A nanobody against a bacterial CdiA-CT domain, swap by swap

The target is a CdiA-CT RNase A domain-containing protein from Acetobacteraceae bacteria, and the sequence used here may be just one domain of it. The binding site combines a helical surface, rich in charged side chains, with a neighboring loop and strand.

Target sequence: MLKHVDPTEEYIERRFTKEKRPVVSFFTSKEEGERAIHKVLRDNASKIDTWLKNAANGSSVYVEGYSSGKGAVVIENANRQRKAARRIQVTIVKKEYNGMIYYVQTVKLYQ

Starting nanobody: ELQLVESGGGLVQAGGSLTVSCAASGFTDRILAMGWSRQAPGKERELVAYITIGGYKRYEDTVKGRFTISRDNAKNTLYLQMNSLKPEDTAMYYCARSDYTLGNFDYWGQGTQVTVSG

Predicted complex (target, then binder):
């Protein structure tokens, strides 16, 4: 589920100072974030199909992709500079129940 | 806007065959899987079969071996070939799609009626 789109400066600062995260990353647009996730899943369709065929319900797998970096940001605590996030990791969980196939559990963004 | 339009339903004798089709238009590049659901009077809707964009196919146990799902990517059309039809297959058949975020078949068309007699 895409939960952290265009966070406030206060949220970002809290991640760095209170939670002491070395990196904060996020999408700046829901539409661009959904498009990027769709592309990663689509480009990895063969790997996902093999996983669907062989994996038990509740299993997870991740797939990776590259994007233009449009609408995705990485900020390192050390320099506080906004940089484009051009690598995307999507973790999916198999849940074949009541018409569900799998769901997106997490999305991680990298420089 | 995504639109799903089913066709090809009708009346068929038990043991016969029928193909239903679904034309998809709109934002089809957001579809990661498509499928067929059916609903008989007084029954809950059930997923009959699905196919992923990569081609992996899965069938509900009672139709396995009799039904074949396929997709023509050039025409954005989904098919369900139904062979060895039984009166129990009588239902409204709905074309559906699944989105990555909910994992459910969450959008479907108006349906096409399949009635198996005898």
């Amino acid at each position: 589920m895409l939960k952290h789109v265009d966070p406030t400066e206060e949220y970002i600062e809290r991640r760095f100072t209170k939670e002491k995260r070395p990196v904060v990353s996020f999408f700046t647009s829901k539409e661009e974030g959904e498009r990027a996730i769709h592309k990663v899943l689509r480009d990895n369709a063969s790997k996902i199909d093999t996983w669907l065929k062989n994996a038990a319900n509740g299993s997870s797998v991740y797939v990776e992709g590259y994007s233009s970096g449009k609408g995705a940001v990485v900020i390192e605590n050390a320099n506080r500079q906004r940089k484009a996030a051009r690598r995307i990791q999507v973790t999916i969980v198999k849940k074949e129940y009541n018409g569900m196939i799998y769901y997106v559990q997490t999305v991680k963004l990298y420089q | 806007e995504l639109q799903l339009v089913e066709s090809g339903g009708g009346l068929v004798q038990a043991g016969g065959s029928l193909t239903v089709s679904c034309a998809a238009s709109g934002f089809t590049d957001r579809i990661l899987a498509m499928g067929w659901s059916r609903q008989a009077p007084g029954k809950e809707r059930e997923l009959v079969a699905y196919i992923t964009i990569g081609g992996y196919k899965r069938y509900e146990d009672t139709v396995k071996g009799r039904f074949t799902i396929s997709r023509d990517n050039a025409k954005n059309t989904l098919y369900l070939q139904m062979n060895s039809l039984k009166p129990e297959d009588t239902a409204m058949y709905y074309c559906a799609r699944s989105d990555y975020t909910l994992g459910n078949f969450d959008y479907w068309g108006q349906g096409t009626q399949v009635t198996v007699s005898g």

Numbering runs sequentially along each chain rather than following an antibody scheme. The helical part of the target site spans Glu31 to Lys53, and the loop and strand span Glu96 to Val104. The nanobody meets them mainly through its three binding loops, CDR1, CDR2 and CDR3.

Every structure and outcome here is a computed prediction, untested by experiment. Each design is made from, and compared with, the best one so far, called the parent sequence.

1. What happens with I53A/N104G, in CDR2 and CDR3? The design comes out far behind in the prediction. The binder's Ile53 rests against target Arg42, a contact alanine does not keep, while position 104 only grazes the target either way. A backbone hydrogen bond between binder Gly103 and target Ile101 also disappears. Lost packing or a floppier CDR3 could be responsible.

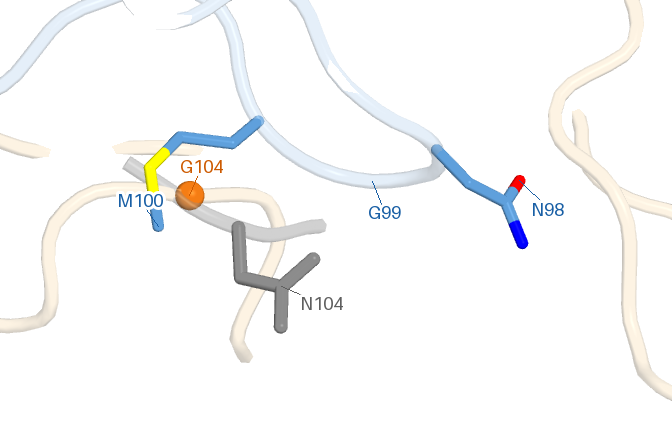
N104G beside target Asn98, Gly99 and Met100, with the old side chain in gray, the new in orange and target residues in blue. Each close-up shows one of several predicted models, with close polar atoms joined by dashes; the text counts only contacts that most of the models share.

2. How does A33S/S98V/L102T, spanning CDR1 and CDR3, fare? It comes out ahead in the prediction and becomes the parent sequence. The swapped residues make only glancing contact at most, such as binder Val98 with target Ile101. Elsewhere, binder Arg30 gains salt bridges to target Glu31 and Glu34, and binder Tyr100 pairs its backbone with target Val104, though some contacts with target Glu96 go. The benefit may be indirect, and no single swap can claim it.

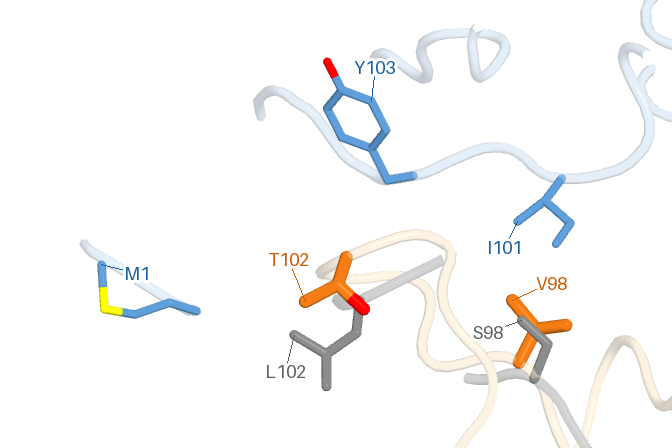
L102T/S98V with target Met1, Ile101 and Tyr103.

3. What does Y100M do in CDR3? The prediction puts it behind. Methionine keeps the backbone bond to target Val104 but packs against target Glu34 instead, and binder Arg30 loses its salt bridge to target Glu31. A flexible chain may fill this spot less well than an aromatic ring.

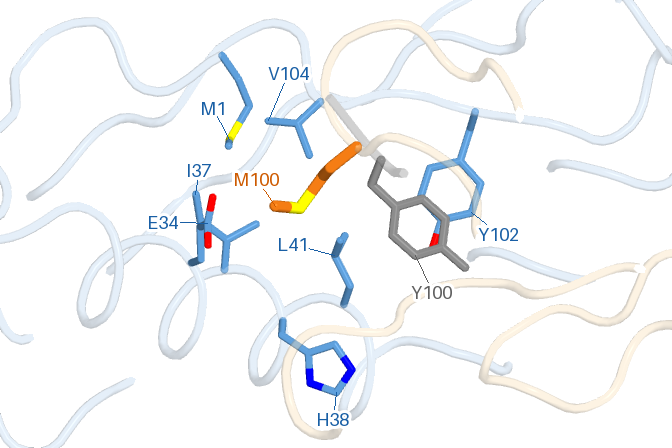
Y100M among target Glu34, Ile37, His38, Leu41 and Val104.

4. What about G54H, in CDR2? This design falls behind in the prediction. Where glycine makes little contact, histidine presses against target Ala45, Ile48, Asp49 and Tyr102, hydrogen bonding to the last. However, binder Thr52 and Tyr56 lose their hydrogen bonds to target Asp49, so the added bulk seems to displace more useful contacts.

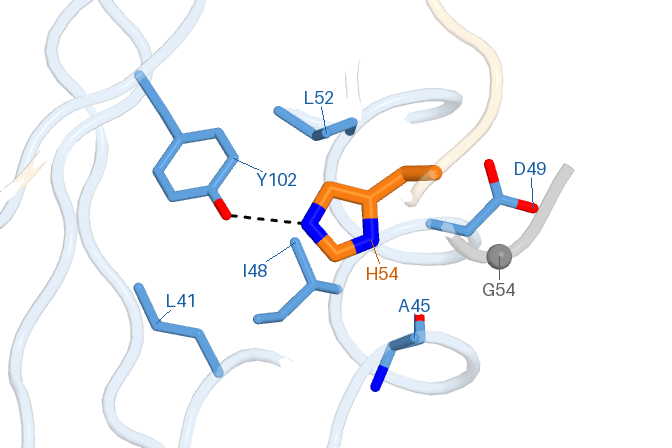
G54H with target Ala45, Ile48, Asp49 and Tyr102.

5. Where does R30I/G54E, in CDR1 and CDR2, land? It lands far behind in the prediction, with no reliable placement on the target. Isoleucine cannot replace binder Arg30's salt bridges to target Glu31 and Glu34, and the new glutamate would sit near the target's negative Asp49. Either could hurt, but there are no dependable new contacts to judge from.

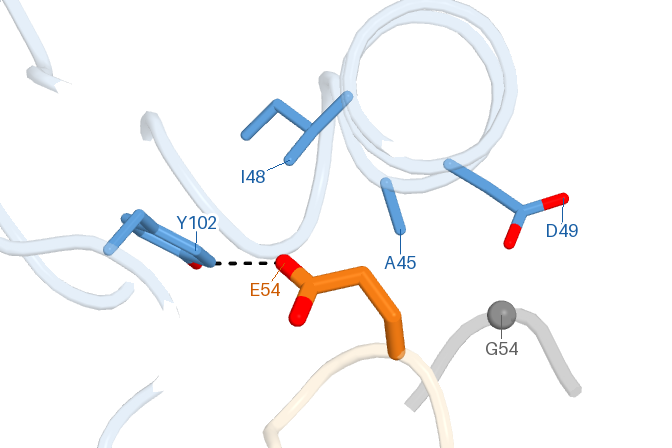
G54E near target Ala45, Ile48, Asp49 and Tyr102.

6. How does CDR3 take Y100K/G103R? The pair comes out far behind in the prediction, and its binding position is uncertain. In the parent sequence, the backbones of binder Tyr100 and Gly103 bond to target Val104 and Lys95, respectively. Two long, positive side chains may be hard to accommodate so close to the target.

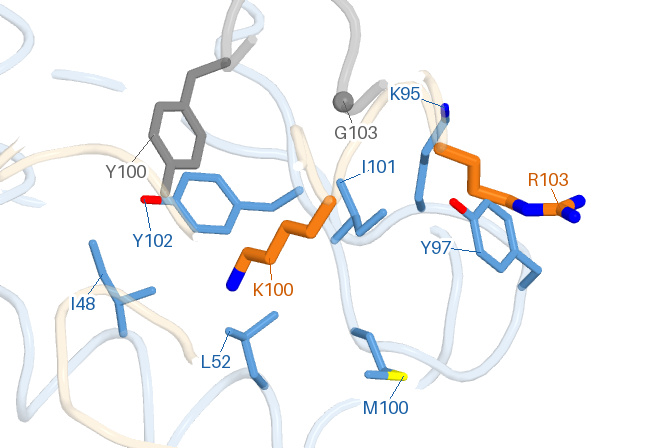
Y100K/G103R laid onto the earlier design's pose, with target residues including Lys95, Met100, Ile101 and Tyr102.

7. What follows from V98L/N104L, also in CDR3? The design moves ahead in the prediction and is the new parent sequence. Binder Leu98 packs against target Ile101 and Tyr102, where valine hardly reaches, and binder Leu104 trades a hydrogen bond to target Lys95 for contact with target Met100. Hydrogen bonds return between binder Tyr50 and target Glu96, and between binder Gly103 and target Ile101. Together, the leucines appear to suit this hydrophobic stretch.

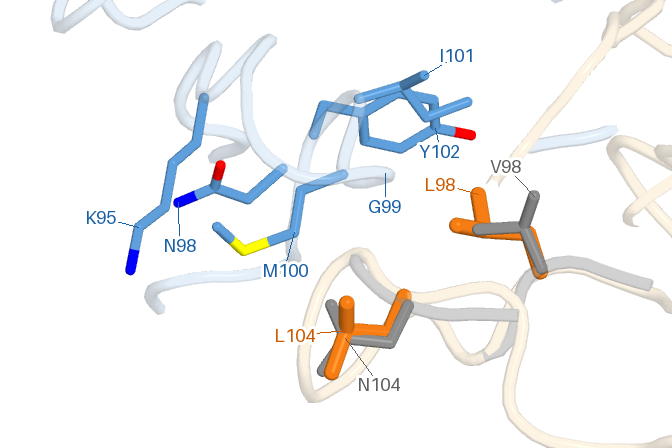
N104L/V98L with target Lys95, Met100, Ile101 and Tyr102.

8. How does R30N/T101M, in CDR1 and CDR3, compare? It ends up behind in the prediction. Binder Met101 keeps threonine's contact with target Met1 and adds target Leu2 and Val104. Binder Asn30, though, loses arginine's salt bridge to target Glu31 and its packing against target His38, which may outweigh that gain.

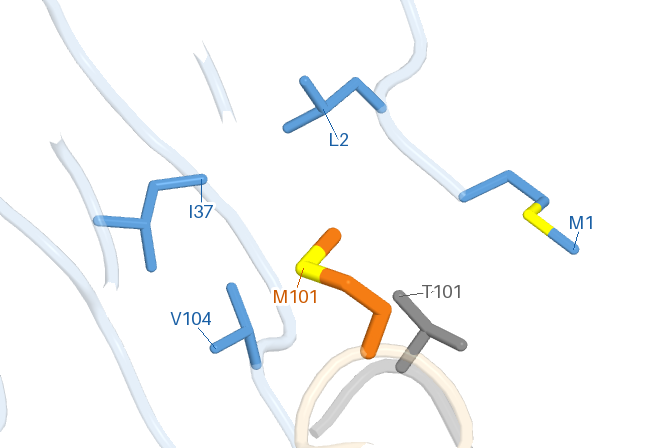
T101M with target Met1, Leu2, Ile37 and Val104.

9. What comes of Y56L/Y100R, in CDR2 and CDR3? The prediction leaves it far behind. Binder Leu56 keeps tyrosine's packing partners but loses the backbone bond to target Asp49. Binder Arg100 gives up the ring's seat against target Glu34, Ile37, His38 and Leu41, touching target Met100 instead, and the nanobody shifts. Losing that seat is a plausible cause, though both swaps may contribute.

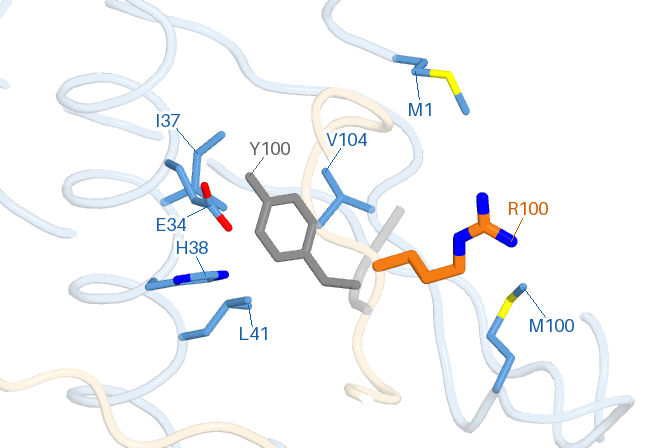
Y100R with target Glu34, Ile37, His38, Leu41 and Met100.

10. What does Y100F change in CDR3? It comes out about level in the prediction, so the parent sequence keeps tyrosine. Phenylalanine loses the hydrogen bond to target Glu34 but retains nearly all the packing and the backbone bond to target Val104. The ring appears to matter more than its hydroxyl.

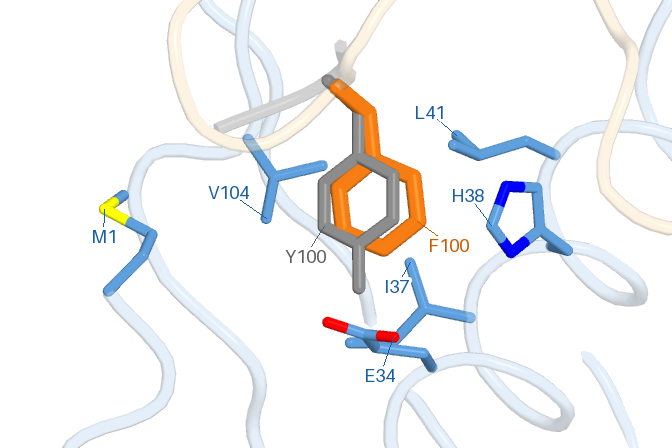
Y100F among target Glu34, Ile37, His38, Leu41 and Val104.

11. How does G103L play out in CDR3? This single swap drops the design far behind in the prediction. Leucine touches target Met100 and Tyr103, but glycine's backbone bond to target Ile101 is gone, and binder Arg30, Leu98 and Tyr100 each lose some packing. A side chain here probably holds the two backbones apart.

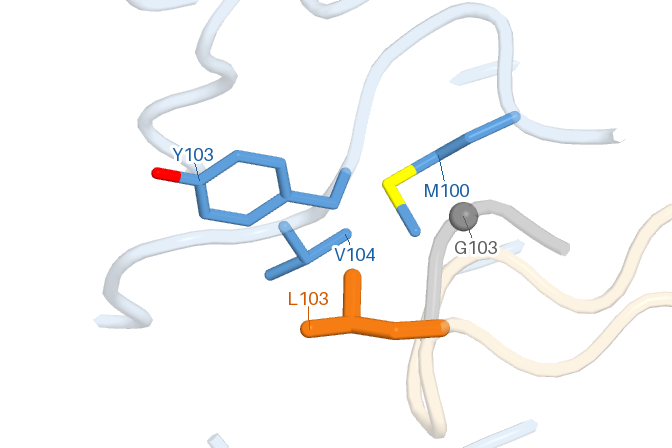
G103L with target Met100, Tyr103 and Val104, the old binder laid onto the new pose.

12. And Y50Q, in CDR2? It finishes far behind in the prediction. Glutamine still touches target Ile101 but bonds to the backbone of target Gly99 in place of Glu96. The nanobody shifts, and binder Leu98 and Gly103 lose their hold on target Ile101. The tyrosine may help set the position of the whole interface.

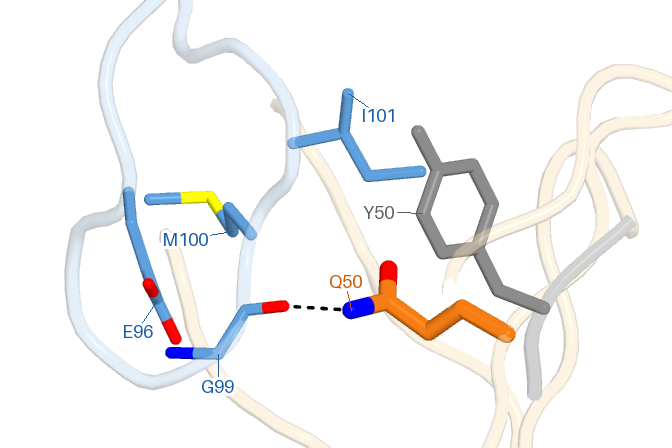
Y50Q beside target Glu96, Gly99, Met100 and Ile101.

13. What is the effect of S33A, which restores the starting residue in CDR1? It comes out ahead in the prediction and is carried forward as the parent sequence. Both residues merely brush target Ile101, and binder Asp29 loses a backbone hydrogen bond to target Arg42, so the contacts do not explain the gain. The result does suggest that design 2 owes its advantage to its other swaps.

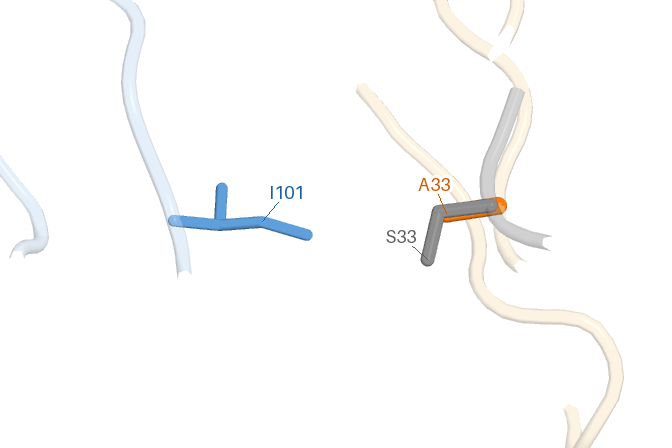
S33A beside target Ile101.

14. Where does G103V, in CDR3, leave the design? Far behind the parent sequence in the prediction. Valine leans on target Met100 but, like leucine, loses the backbone bond to target Ile101. Binder Ile31 also loses its backbone bond to target Arg42. Even this smaller side chain seems too much.

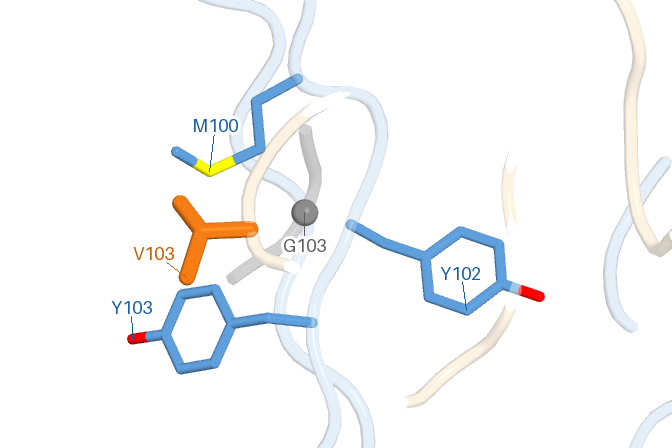
G103V with target Met100, Tyr102 and Tyr103.

15. What do the two methionines of L32M/Y100M do in CDR1 and CDR3? They put the design behind in the prediction. The nanobody shifts, moving its residue 32 from target His38 and Leu41 to Ile48 and Asp49. Its residue 100 now packs against target Leu41 and Arg42, with a backbone bond to target Tyr102 instead of Val104. Leucine and tyrosine together seem to fit the helix better.

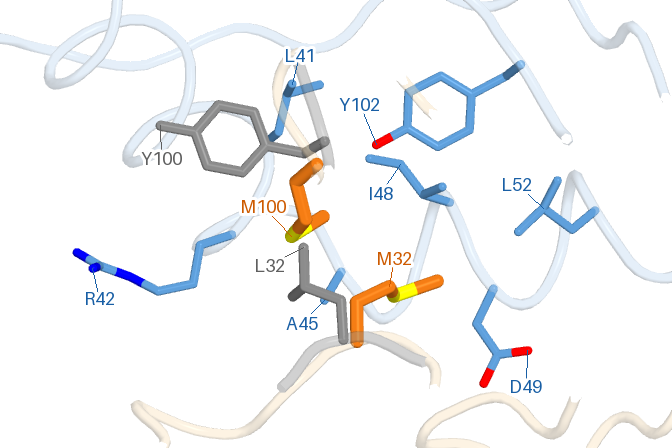
Y100M/L32M with target Leu41, Arg42, Ile48, Asp49 and Tyr102, the old binder laid onto the new pose.

16. How does R30K fare in CDR1? Lysine comes out behind in the prediction. It makes a backbone hydrogen bond to target His38 but loses arginine's packing there and the salt bridge to target Glu31. Binder Tyr100 also loses its bond to target Glu34. Since the charge is unchanged, arginine's reach and flat tip probably matter.

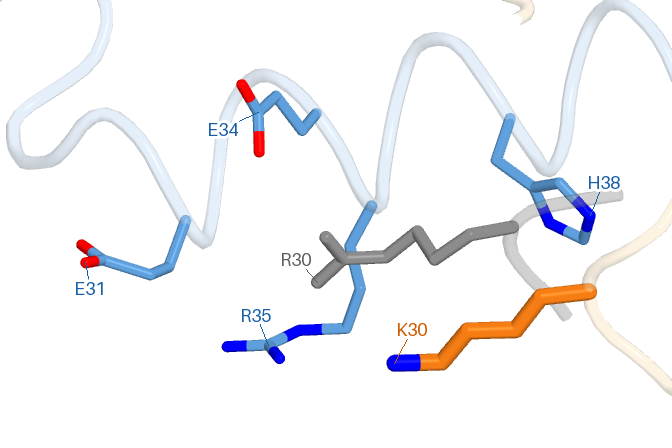
R30K with target Glu31, Glu34, Arg35 and His38.

17. What results from I31T/G103N/N104 being revisited as I31T/G103N/L104N, across CDR1 and CDR3? The prediction places it far behind. Binder positions 31 and 103 lose their backbone bonds to target Arg42 and Ile101, with binder Asn103 resting on target Tyr103 instead. Binder Asn104 bonds to the backbone of target Met100 rather than packing against it. This fits the other glycine 103 replacements, although the swaps cannot be separated.

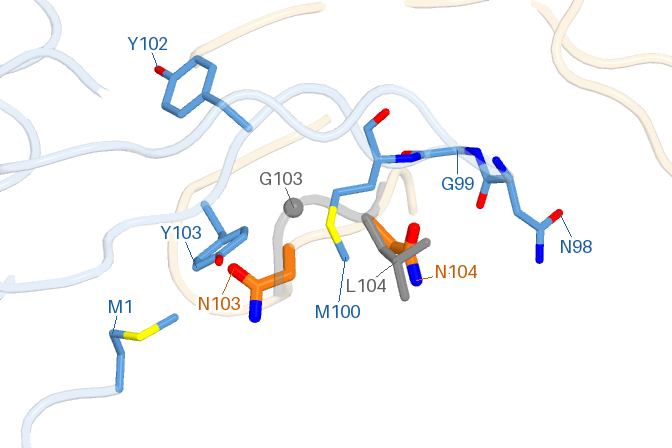
G103N/L104N with target Gly99, Met100, Tyr102 and Tyr103.

18. What about L32E/R58N/G103Y, with one swap in each loop? It comes out far behind in the prediction. Binder Glu32 trades packing against target His38 and Leu41 for a hydrogen bond to His38, and binder Asn58 reduces the salt bridge with target Glu96 to a hydrogen bond. Binder Tyr103 lies against the target strand but loses the backbone bond to target Ile101, while binder Leu98 loses its packing. Any of these losses could contribute.

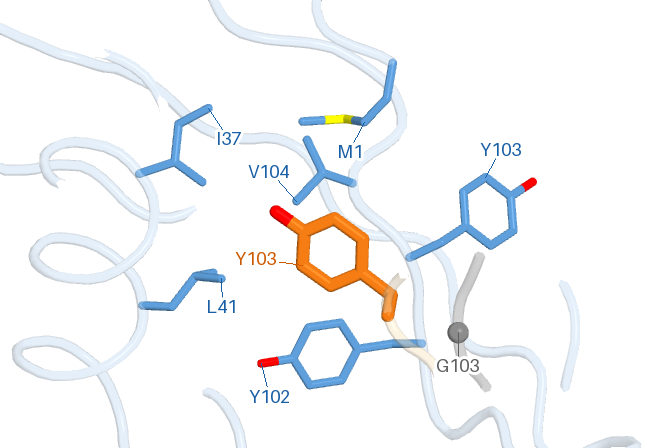
G103Y with target Met1, Tyr102, Tyr103 and Val104.

The best overall is design 13, which differs from the start by S98L/L102T/N104L. It comes out far ahead of the starting nanobody in the prediction, with a confidently modelled interface.

Its sequence: ELQLVESGGGLVQAGGSLTVSCAASGFTDRILAMGWSRQAPGKERELVAYITIGGYKRYEDTVKGRFTISRDNAKNTLYLQMNSLKPEDTAMYYCARLDYTTGLFDYWGQGTQVTVSG

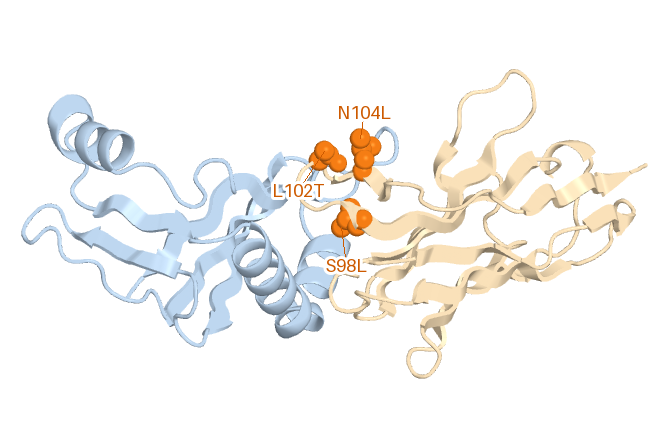
The final complex, with the target in pale blue, the binder in pale orange and the side chains that differ from the start as orange spheres.

So what does this target want? Along its helical surface, the predictions favor an aromatic ring at binder position 100, either tyrosine or phenylalanine, and arginine at binder position 30 to reach target Glu31 and His38. Binder Leu32 and Ile53 add hydrophobic packing, although neither is tested alone. Glycine at binder position 54 appears to leave room for CDR2 to hydrogen bond with target Asp49.

Along the loop and strand, the predictions favor binder Tyr50 against target Glu96 and Ile101, supported by a salt bridge from binder Arg58. They also favor the leucine pair at binder positions 98 and 104 over target Met100 to Tyr102, alanine over serine at binder position 33, and especially glycine at binder position 103, whose backbone pairs with target Ile101.

The changes to avoid are bulk at either glycine and non-aromatic replacements for binder Tyr50 or Tyr100. In these predictions, new side-chain contacts seldom make up for disrupting the backbone hydrogen bonds of CDR2 and CDR3.